A nanobody against a Caulobacter RelE/ParE family toxin

The target was a RelE/ParE family protein from Caulobacter, the toxin of a type II toxin-antitoxin system.

Target sequence: MPPAAVAPQARRELLAASTWISGDSPRAALRLMETFLAAADALGRNPHLGQEQPDIVRPPYRLLRLRGFPYVLAYDPSRNPPVIARVLHGARDLAEALKSL

The binder was a nanobody, with this starting sequence: QVQLQESGGGLVQPGGSLRLSCAASGSIVSISSMGWYRQAPGKQREPVAISYSDGDTNYAEPVKGRFTISRDNAQNKVYLQMNSLKPEDTAVYYCWLDPPGSFFGSWGQGTQVTVSS

Backbone model:
Amino acid sequence: MPPAAVAPQARRELLAASTWISGDSPRAALRLMETFLAAADALGRNPHLGQEQPDIVRPPYRLLRLRGFPYVLAYDPSRNPPVIARVLHGARDLAEALKSL
Amino acid sequence: QVQLQESGGGLVQPGGSLRLSCAASGSIVSISSMGWYRQAPGKQREPVAISYSDGDTNYAEPVKGRFTISRDNAQNKVYLQMNSLKPEDTAVYYCWLDPPGSFFGSWGQGTQVTVSS
């Protein structure tokens, strides 16, 4: 099963997160990338791994937290392969940030 | 459900110091990613200091060398030591804690820090 695809905005957001972290810890930035790639692979195998949160993002989008990091993926499981649309810091107002999806 | 309560904010003159404390319900600080964030009036909430679950830390550029994040696992608390405070540090400071199994983590209610002559 192919991994989830990464939309351009999610790619930019992931790069921004990695760049910020690497300013103090290149090791933690590497772990973020490894964790993200593992999550994309897992979503390819199990598109429904994340959680529905209709108060935050409209269907069919689901949310998946990156373990060990304060980031949340918003992705569309109905695409083949699934598509990661956003990578957002959990400190943001996620409902507001995800309104455009 | 984890409850967080910040304390230690207040009014301080430029060059002064404050120590913020965040008390968490439950014994979860040792296994969590955590951080301190701040929001000045009219601005978005921004990260100040992050401590990852493996012990690595990040600091926002304006606070490097002045602020230190730490945790006390025995008392289930998180701290932010703020030294050499500047008027630009004026904001509401929030504790955030993201234990395993939590979807979005938990936020505290915030504590005001005001740096003014």
């Amino acid at each position: 099963m192919p991994p989830a695809a990464v939309a351009p905005q999610a790619r930019r957001e992931l790069l921004a997160a990695s760049t910020w972290i690497s300013g103090d810890s290149p090791r933690a930035a590497l772990r973020l990338m490894e964790t993200f790639l593992a999550a994309a692979d897992a979503l390819g195998r199990n598109p429904h791994l994340g959680q529905e949160q209709p108060d935050i993002v409209r269907p069919p989008y689901r949310l998946l937290r990156l373990r060990g990091f304060p980031y949340v993926l918003a992705y569309d499981p109905s695409r083949n392969p699934p598509v990661i649309a956003r990578v957002l810091h959990g400190a943001r107002d996620l409902a507001e940030a995800l309104k455009s999806l | 459900q984890v409850q967080l309560q910040e304390s230690g904010g207040g009014l301080v003159q430029p060059g002064g110091s404050l120590r913020l404390s965040c008390a968490a319900s439950g014994s979860i600080v040792s296994i969590s990613s955590m951080g301190w964030y701040r929001q000045a009036p009219g601005k978005q909430r921004e990260p100040v200091a992050i401590s990852y679950s493996d012990g690595d830390t990040n600091y926002a550029e304006p606070v490097k060398g002045r602020f230190t994040i730490s945790r006390d696992n025995a008392q289930n608390k998180v701290y932010l030591q703020m030294n050499s405070l500047k008027p630009e540090d004026t904001a509401v400071y929030y504790c955030w804690l993201d234990p395993p199994g939590s979807f979005f983590g938990s936020w505290g209610q915030g504590t005001q820090v005001t740096v003014s002559s």

Numbering runs sequentially along each chain rather than following an antibody scheme. All structures and binding effects described here were computed, and none was measured.

The site combined a largely helical stretch from W20 to R31, a strand running from L63 and R65 into the R67 to P70 loop, and a patch around H89 and A91. The starting binder's CDR2 lay against the helical stretch, where its D54 formed a salt bridge with target R31. In CDR3, binder W96 rested on target P70, D98 paired with target R65, and F103 and F104 shared a surface that included target L63. Each candidate was made from the running best and compared with it.

The first candidate, I50L/S53L, was predicted to bind better and became the running best. In CDR2, leucine 50 packed against target W20 as isoleucine had, while neither serine nor leucine at 53 made a lasting contact. Binder F103 gained packing against target Q53. These small differences did not explain the gain, and neither substitution could be credited alone.

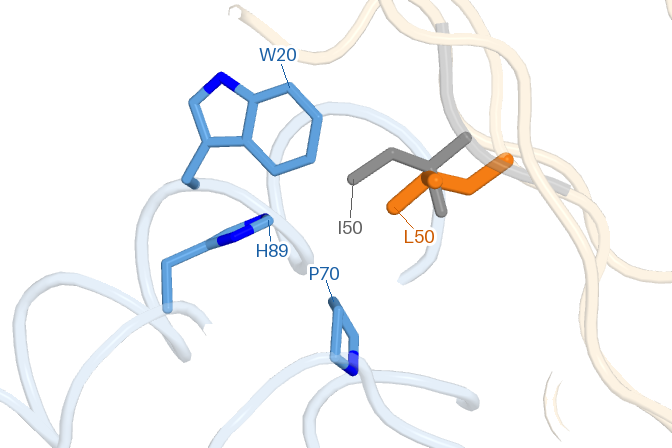
I50L beside target W20, P70 and H89, with the old side chain gray, the new one orange and target residues blue. Each close-up shows one of several predicted models, with close polar atoms joined by dashes; some don't hold up in repeat predictions, and the text doesn't count them.

With F103G, the modelled interaction got weaker, and the substitution was dropped. This CDR3 phenylalanine had lain against target Q51, Q53 and L63, with its backbone hydrogen-bonded to R65. The variant could not be placed reliably on the target. Glycine removes the ring and loosens the backbone, and either change may have unsettled the loop.

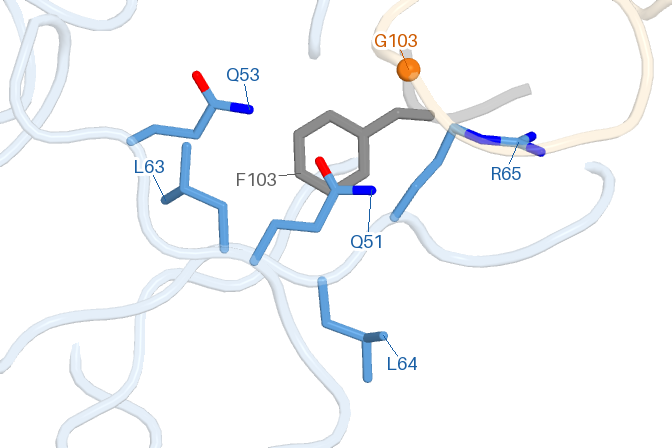
F103G with target Q51, Q53, L63, L64 and R65.

The candidate S32N/P100S/G105S was predicted to bind better and was carried forward. In CDR1, where serine had made no regular contact, N32 packed against target G68 and hydrogen-bonded to the backbone of G68 and F69. In CDR3, S105 bonded to the backbone of target G90, whereas glycine had only brushed R65. Position 100 stayed peripheral, grazing target R65 instead of R67.

The binder also shifted. Its Y52 moved from target A28 to P70, L53 reached target G68, and D56 met A28, while S33 lost its bond to G68 and Y37 its packing on H89. The new bonds to the target's backbone plausibly helped, although this comparison could not separate the three substitutions.

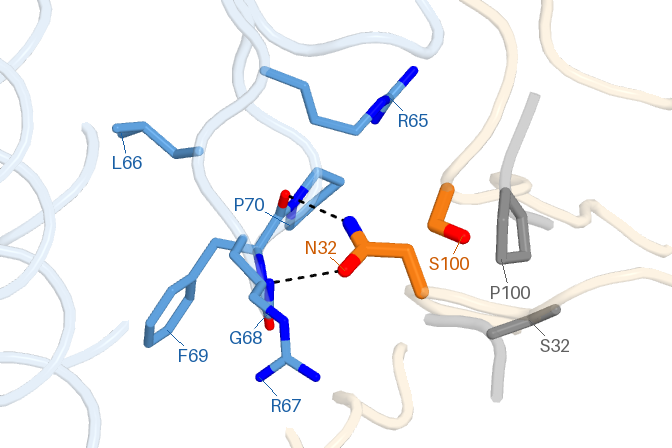
S32N and P100S near target R65 to P70, with the old binder laid onto the new pose.

The reversion N32S was predicted to bind far worse, so asparagine stayed. Serine kept none of its contacts with target G68 and F69, and binder D98 lost packing against target P70. This isolated the value of N32 in the shifted pose: its longer amide side chain probably reached backbone groups that a short hydroxyl could not.

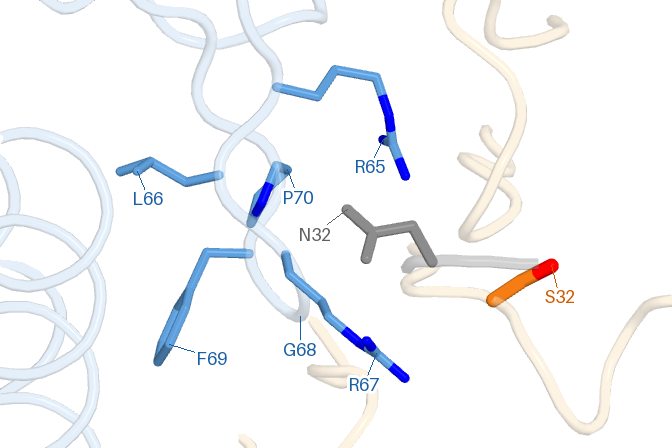
N32S beside the target segment from R65 to P70.

For S33F/Y52L/W96F, the modelled interaction became much weaker, and all three were discarded. Binder S33 had skimmed target F69 and P70, Y52 had packed against I21 and P70, and W96 had covered P70, H89 and A91. No dependable pose emerged. Every changed residue bordered target P70, so crowding at 33 or lost surface at 52 or 96 could have been responsible.

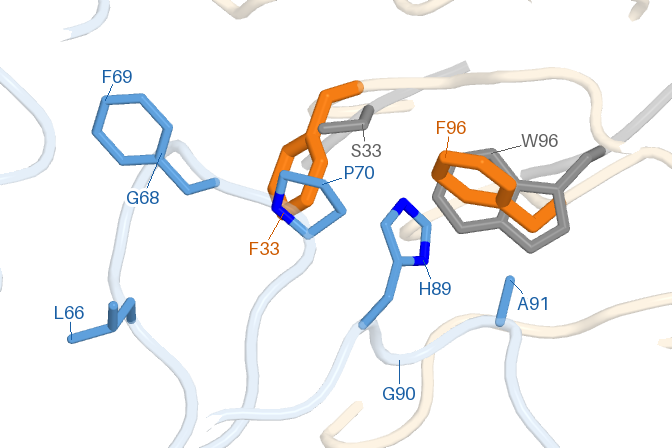
W96F and S33F near target F69, P70, H89 and A91.

Y59N/S102E was predicted to bind worse and was set aside. Binder position 59 in CDR2 kept its backbone hydrogen bond to target D24, and position 102 in CDR3 kept its own to target R65. Binder S33 and Y52 even gained packing, on target P70 and F69 respectively, so the contacts did not account for the decline. The new glutamate formed no salt bridge with R65, a reminder that nearby opposite charges need not pair.

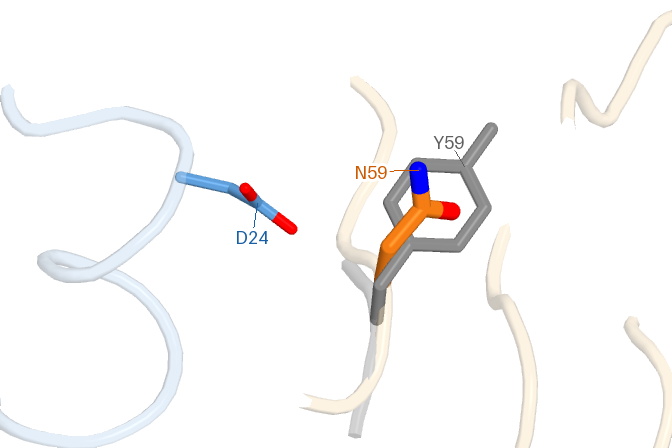
Y59N beside target D24.

S33A strengthened the modelled interaction and entered the running best. Serine had made only glancing contact with target F69 and P70, whereas alanine packed against P70. Binder F103 also reached target I56. Serine's bond to target G68 had already gone with the earlier shift, so a small nonpolar group probably suited the neighbouring proline ring better than a hydroxyl did.

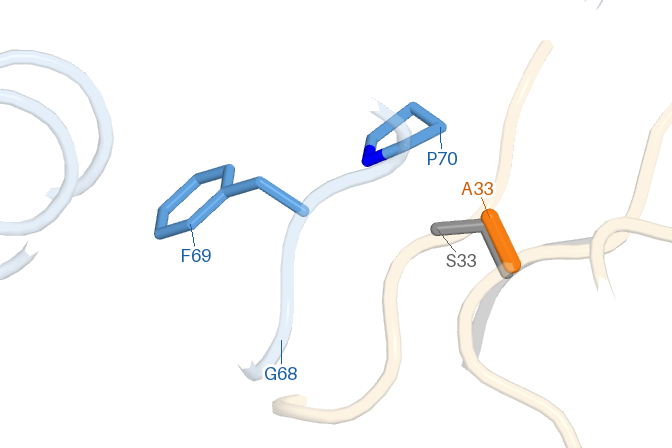
S33A with target G68, F69 and P70.

The pair L50S/S100E was predicted to bind much worse and was not kept. In the running best, binder L50 only grazed target H89 and S100 only grazed target R65, yet the variant had no trustworthy pose. Such light contacts explained little. Serine may have removed hydrophobic support within the binder, or glutamate may have disturbed CDR3.

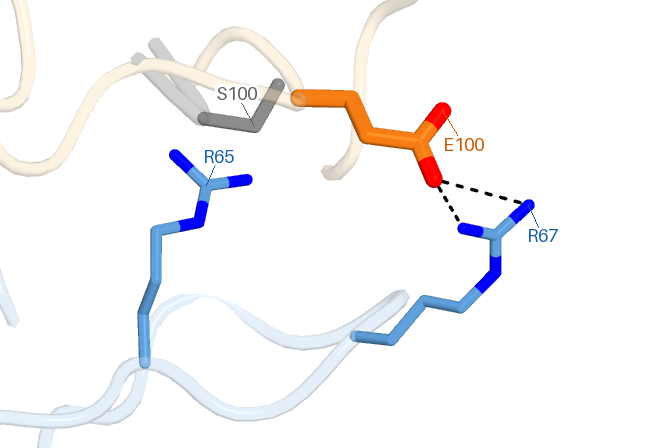
S100E near target R65 and R67.

With W96M, the modelled interaction weakened sharply, and tryptophan was retained. Its broad ring system had spanned target P70, H89 and A91, and with methionine the binder found no well-defined position. A flexible, narrow side chain probably could not bridge those two parts of the site, despite being hydrophobic.

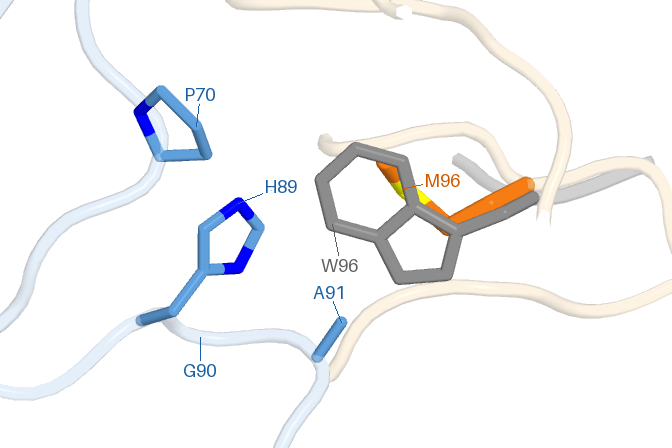
W96M among target P70, H89, G90 and A91.

N32I/W96L/F103E was predicted to bind far worse, leaving the running best unchanged. Binder N32 had bonded to the backbone of target G68, W96 had covered its usual patch, and F103 had packed against target Q51, Q53, I56, L63, R65 and V72. The variant's placement was uncertain. Losing the amide, shrinking the tryptophan or putting a charge on a partly nonpolar surface might each have been enough.

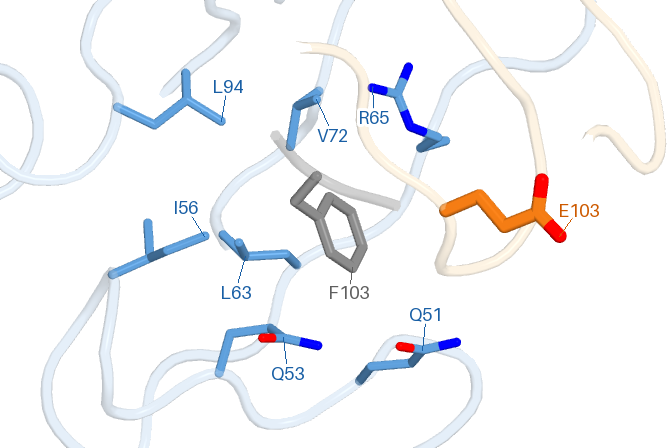
F103E near target Q51, Q53, I56, L63, R65 and V72, with the variant laid onto the earlier design's pose.

The single substitution S105L made the modelled interaction much weaker and was rejected. Binder S105 had hydrogen-bonded to the backbone of target G90, and the leucine variant yielded no reliable complex. Leucine has no side-chain hydrogen-bonding group and needs more room. Since glycine had been accommodated here earlier, bulk may have mattered as much as the missing hydroxyl.

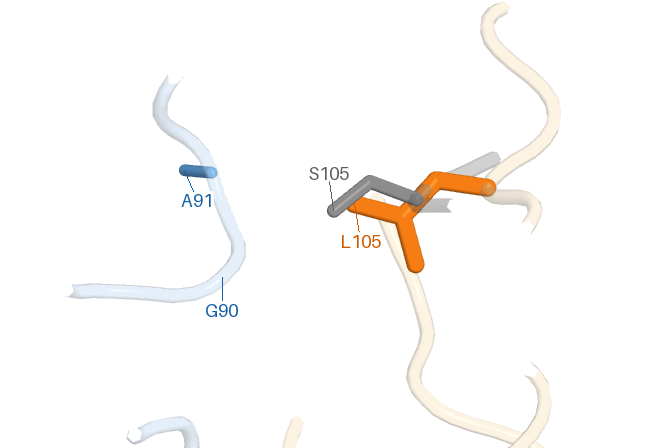
S105L beside target G90 and A91, with the variant laid onto the earlier design's pose.

L50F was predicted to bind worse, so leucine remained. The phenylalanine packed against target H89, which leucine had scarcely reached. Added contact therefore did not mean a better design. The rigid ring may have fitted awkwardly between target W20 and H89, although the contacts themselves showed no cause.

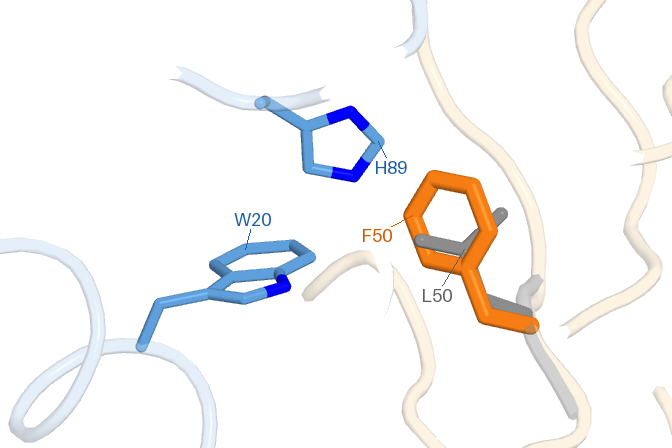
L50F with target W20 and H89.

For W96I, the modelled interaction was far weaker, and the substitution went no further. Tryptophan's packing against target P70, H89 and A91 gave way to an unresolved pose. As with methionine, hydrophobic character alone appeared insufficient, and the short, branched isoleucine probably covered too little of this surface.

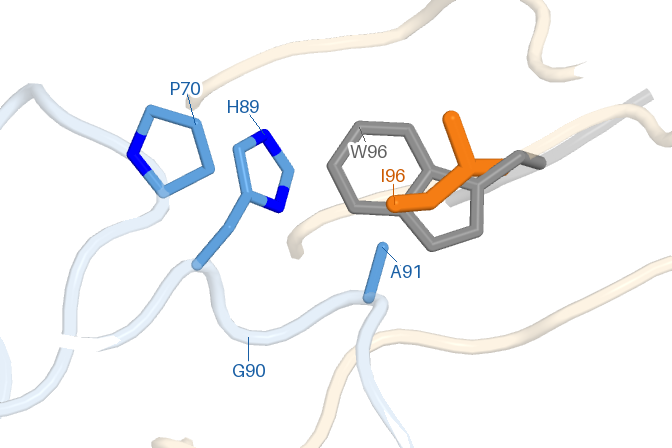
W96I near target P70, H89, G90 and A91.

S100L was predicted to bind better and became the running best. Where serine had brushed target R65, leucine packed against target R67. Binder L53 also met R67, N32 added a bond to the backbone of target L66, and Y52 packed against F69. In exchange, binder D56 lost its bond to target S25 and F103 its contact with I56. Arginine offers a hydrocarbon stem as well as a charge, and leucine probably used that surface to settle the binder against the loop.

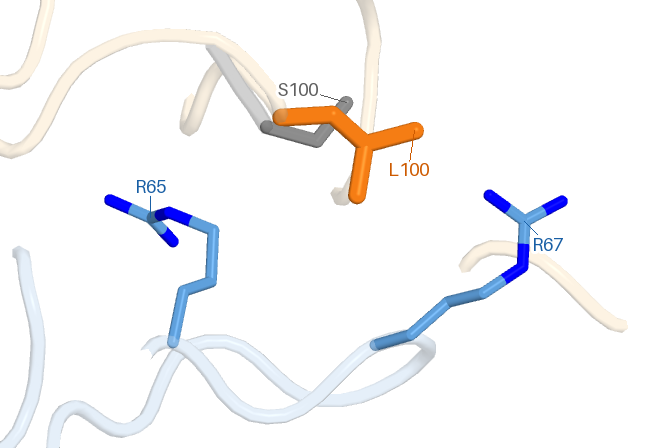
S100L with target R65 and R67.

With L50I/D54G/L100S, the modelled interaction got weaker, and the candidate was abandoned. Binder L50 had by then been packing against target W20, but isoleucine only skimmed W20 and H89. Glycine at 54 gave up the salt bridge with target R31. Serine at 100 lost the packing on target R67, and the accompanying gains at N32, Y52 and L53 disappeared. New contacts with target I21, S25 and F69 evidently did not compensate. The result agreed with the benefit of L100, but left the separate costs at 50 and 54 unknown.

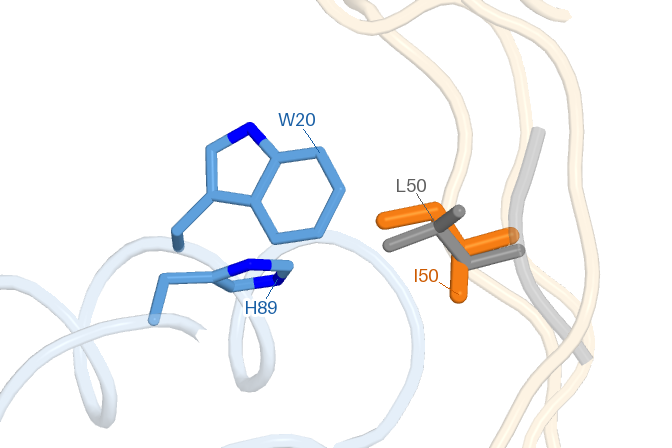
L50I beside target W20 and H89.

I31V was predicted to bind about as well as the running best and was not adopted. Neither isoleucine nor valine at this CDR1 position held a contact with the target, so removing one carbon probably changed little at the interface.

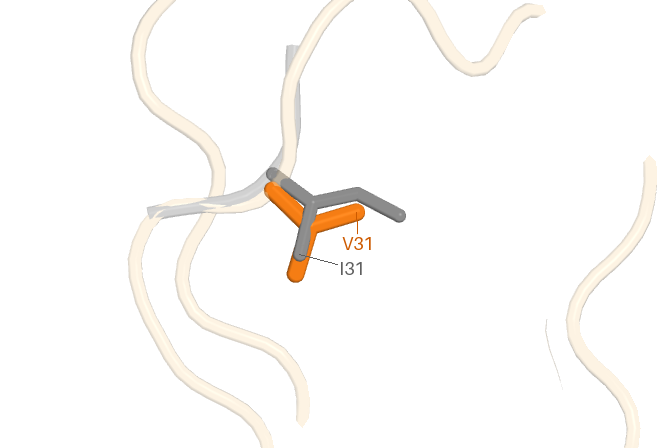
I31V, with no target residue close enough to be drawn.

The best design overall was the one reached with S100L. It differed from the start by S32N/S33A/I50L/S53L/P100L/G105S and was predicted to bind far better, with a confidently modelled interface.

Final sequence: QVQLQESGGGLVQPGGSLRLSCAASGSIVSINAMGWYRQAPGKQREPVALSYLDGDTNYAEPVKGRFTISRDNAQNKVYLQMNSLKPEDTAVYYCWLDPLGSFFSSWGQGTQVTVSS

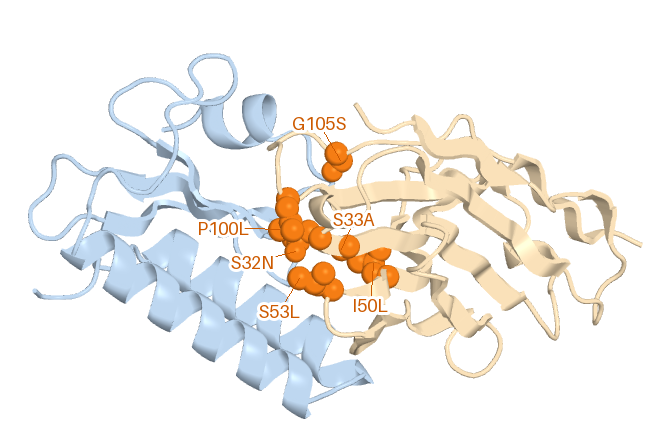
The final complex, with the target pale blue, the binder pale orange and side chains that differ from the start shown as orange spheres.

The predictions favored a binder that closely fitted the target's L66 to P70 segment: asparagine at binder position 32 to bond with its backbone, alanine at 33 against P70, and leucine at 100 against R67. They also favored two large aromatic anchors, W96 across target P70, H89 and A91, and F103 on the surface around target L63. Position 105 suited a small residue, with serine reaching the backbone of target G90, and position 50 suited a medium-sized aliphatic one beside target W20.

Around that core, binder Y52 packed against target I21, F69 and P70, while binder D54 and D56 paired with target R31, D98 with R65, and K64 with D24. These contacts supported the final model, though none was tested alone. The changes to avoid, as predicted, were a smaller side chain at 96, loss of the ring at 103, serine at 32 in this pose, and added bulk at 50 or 105.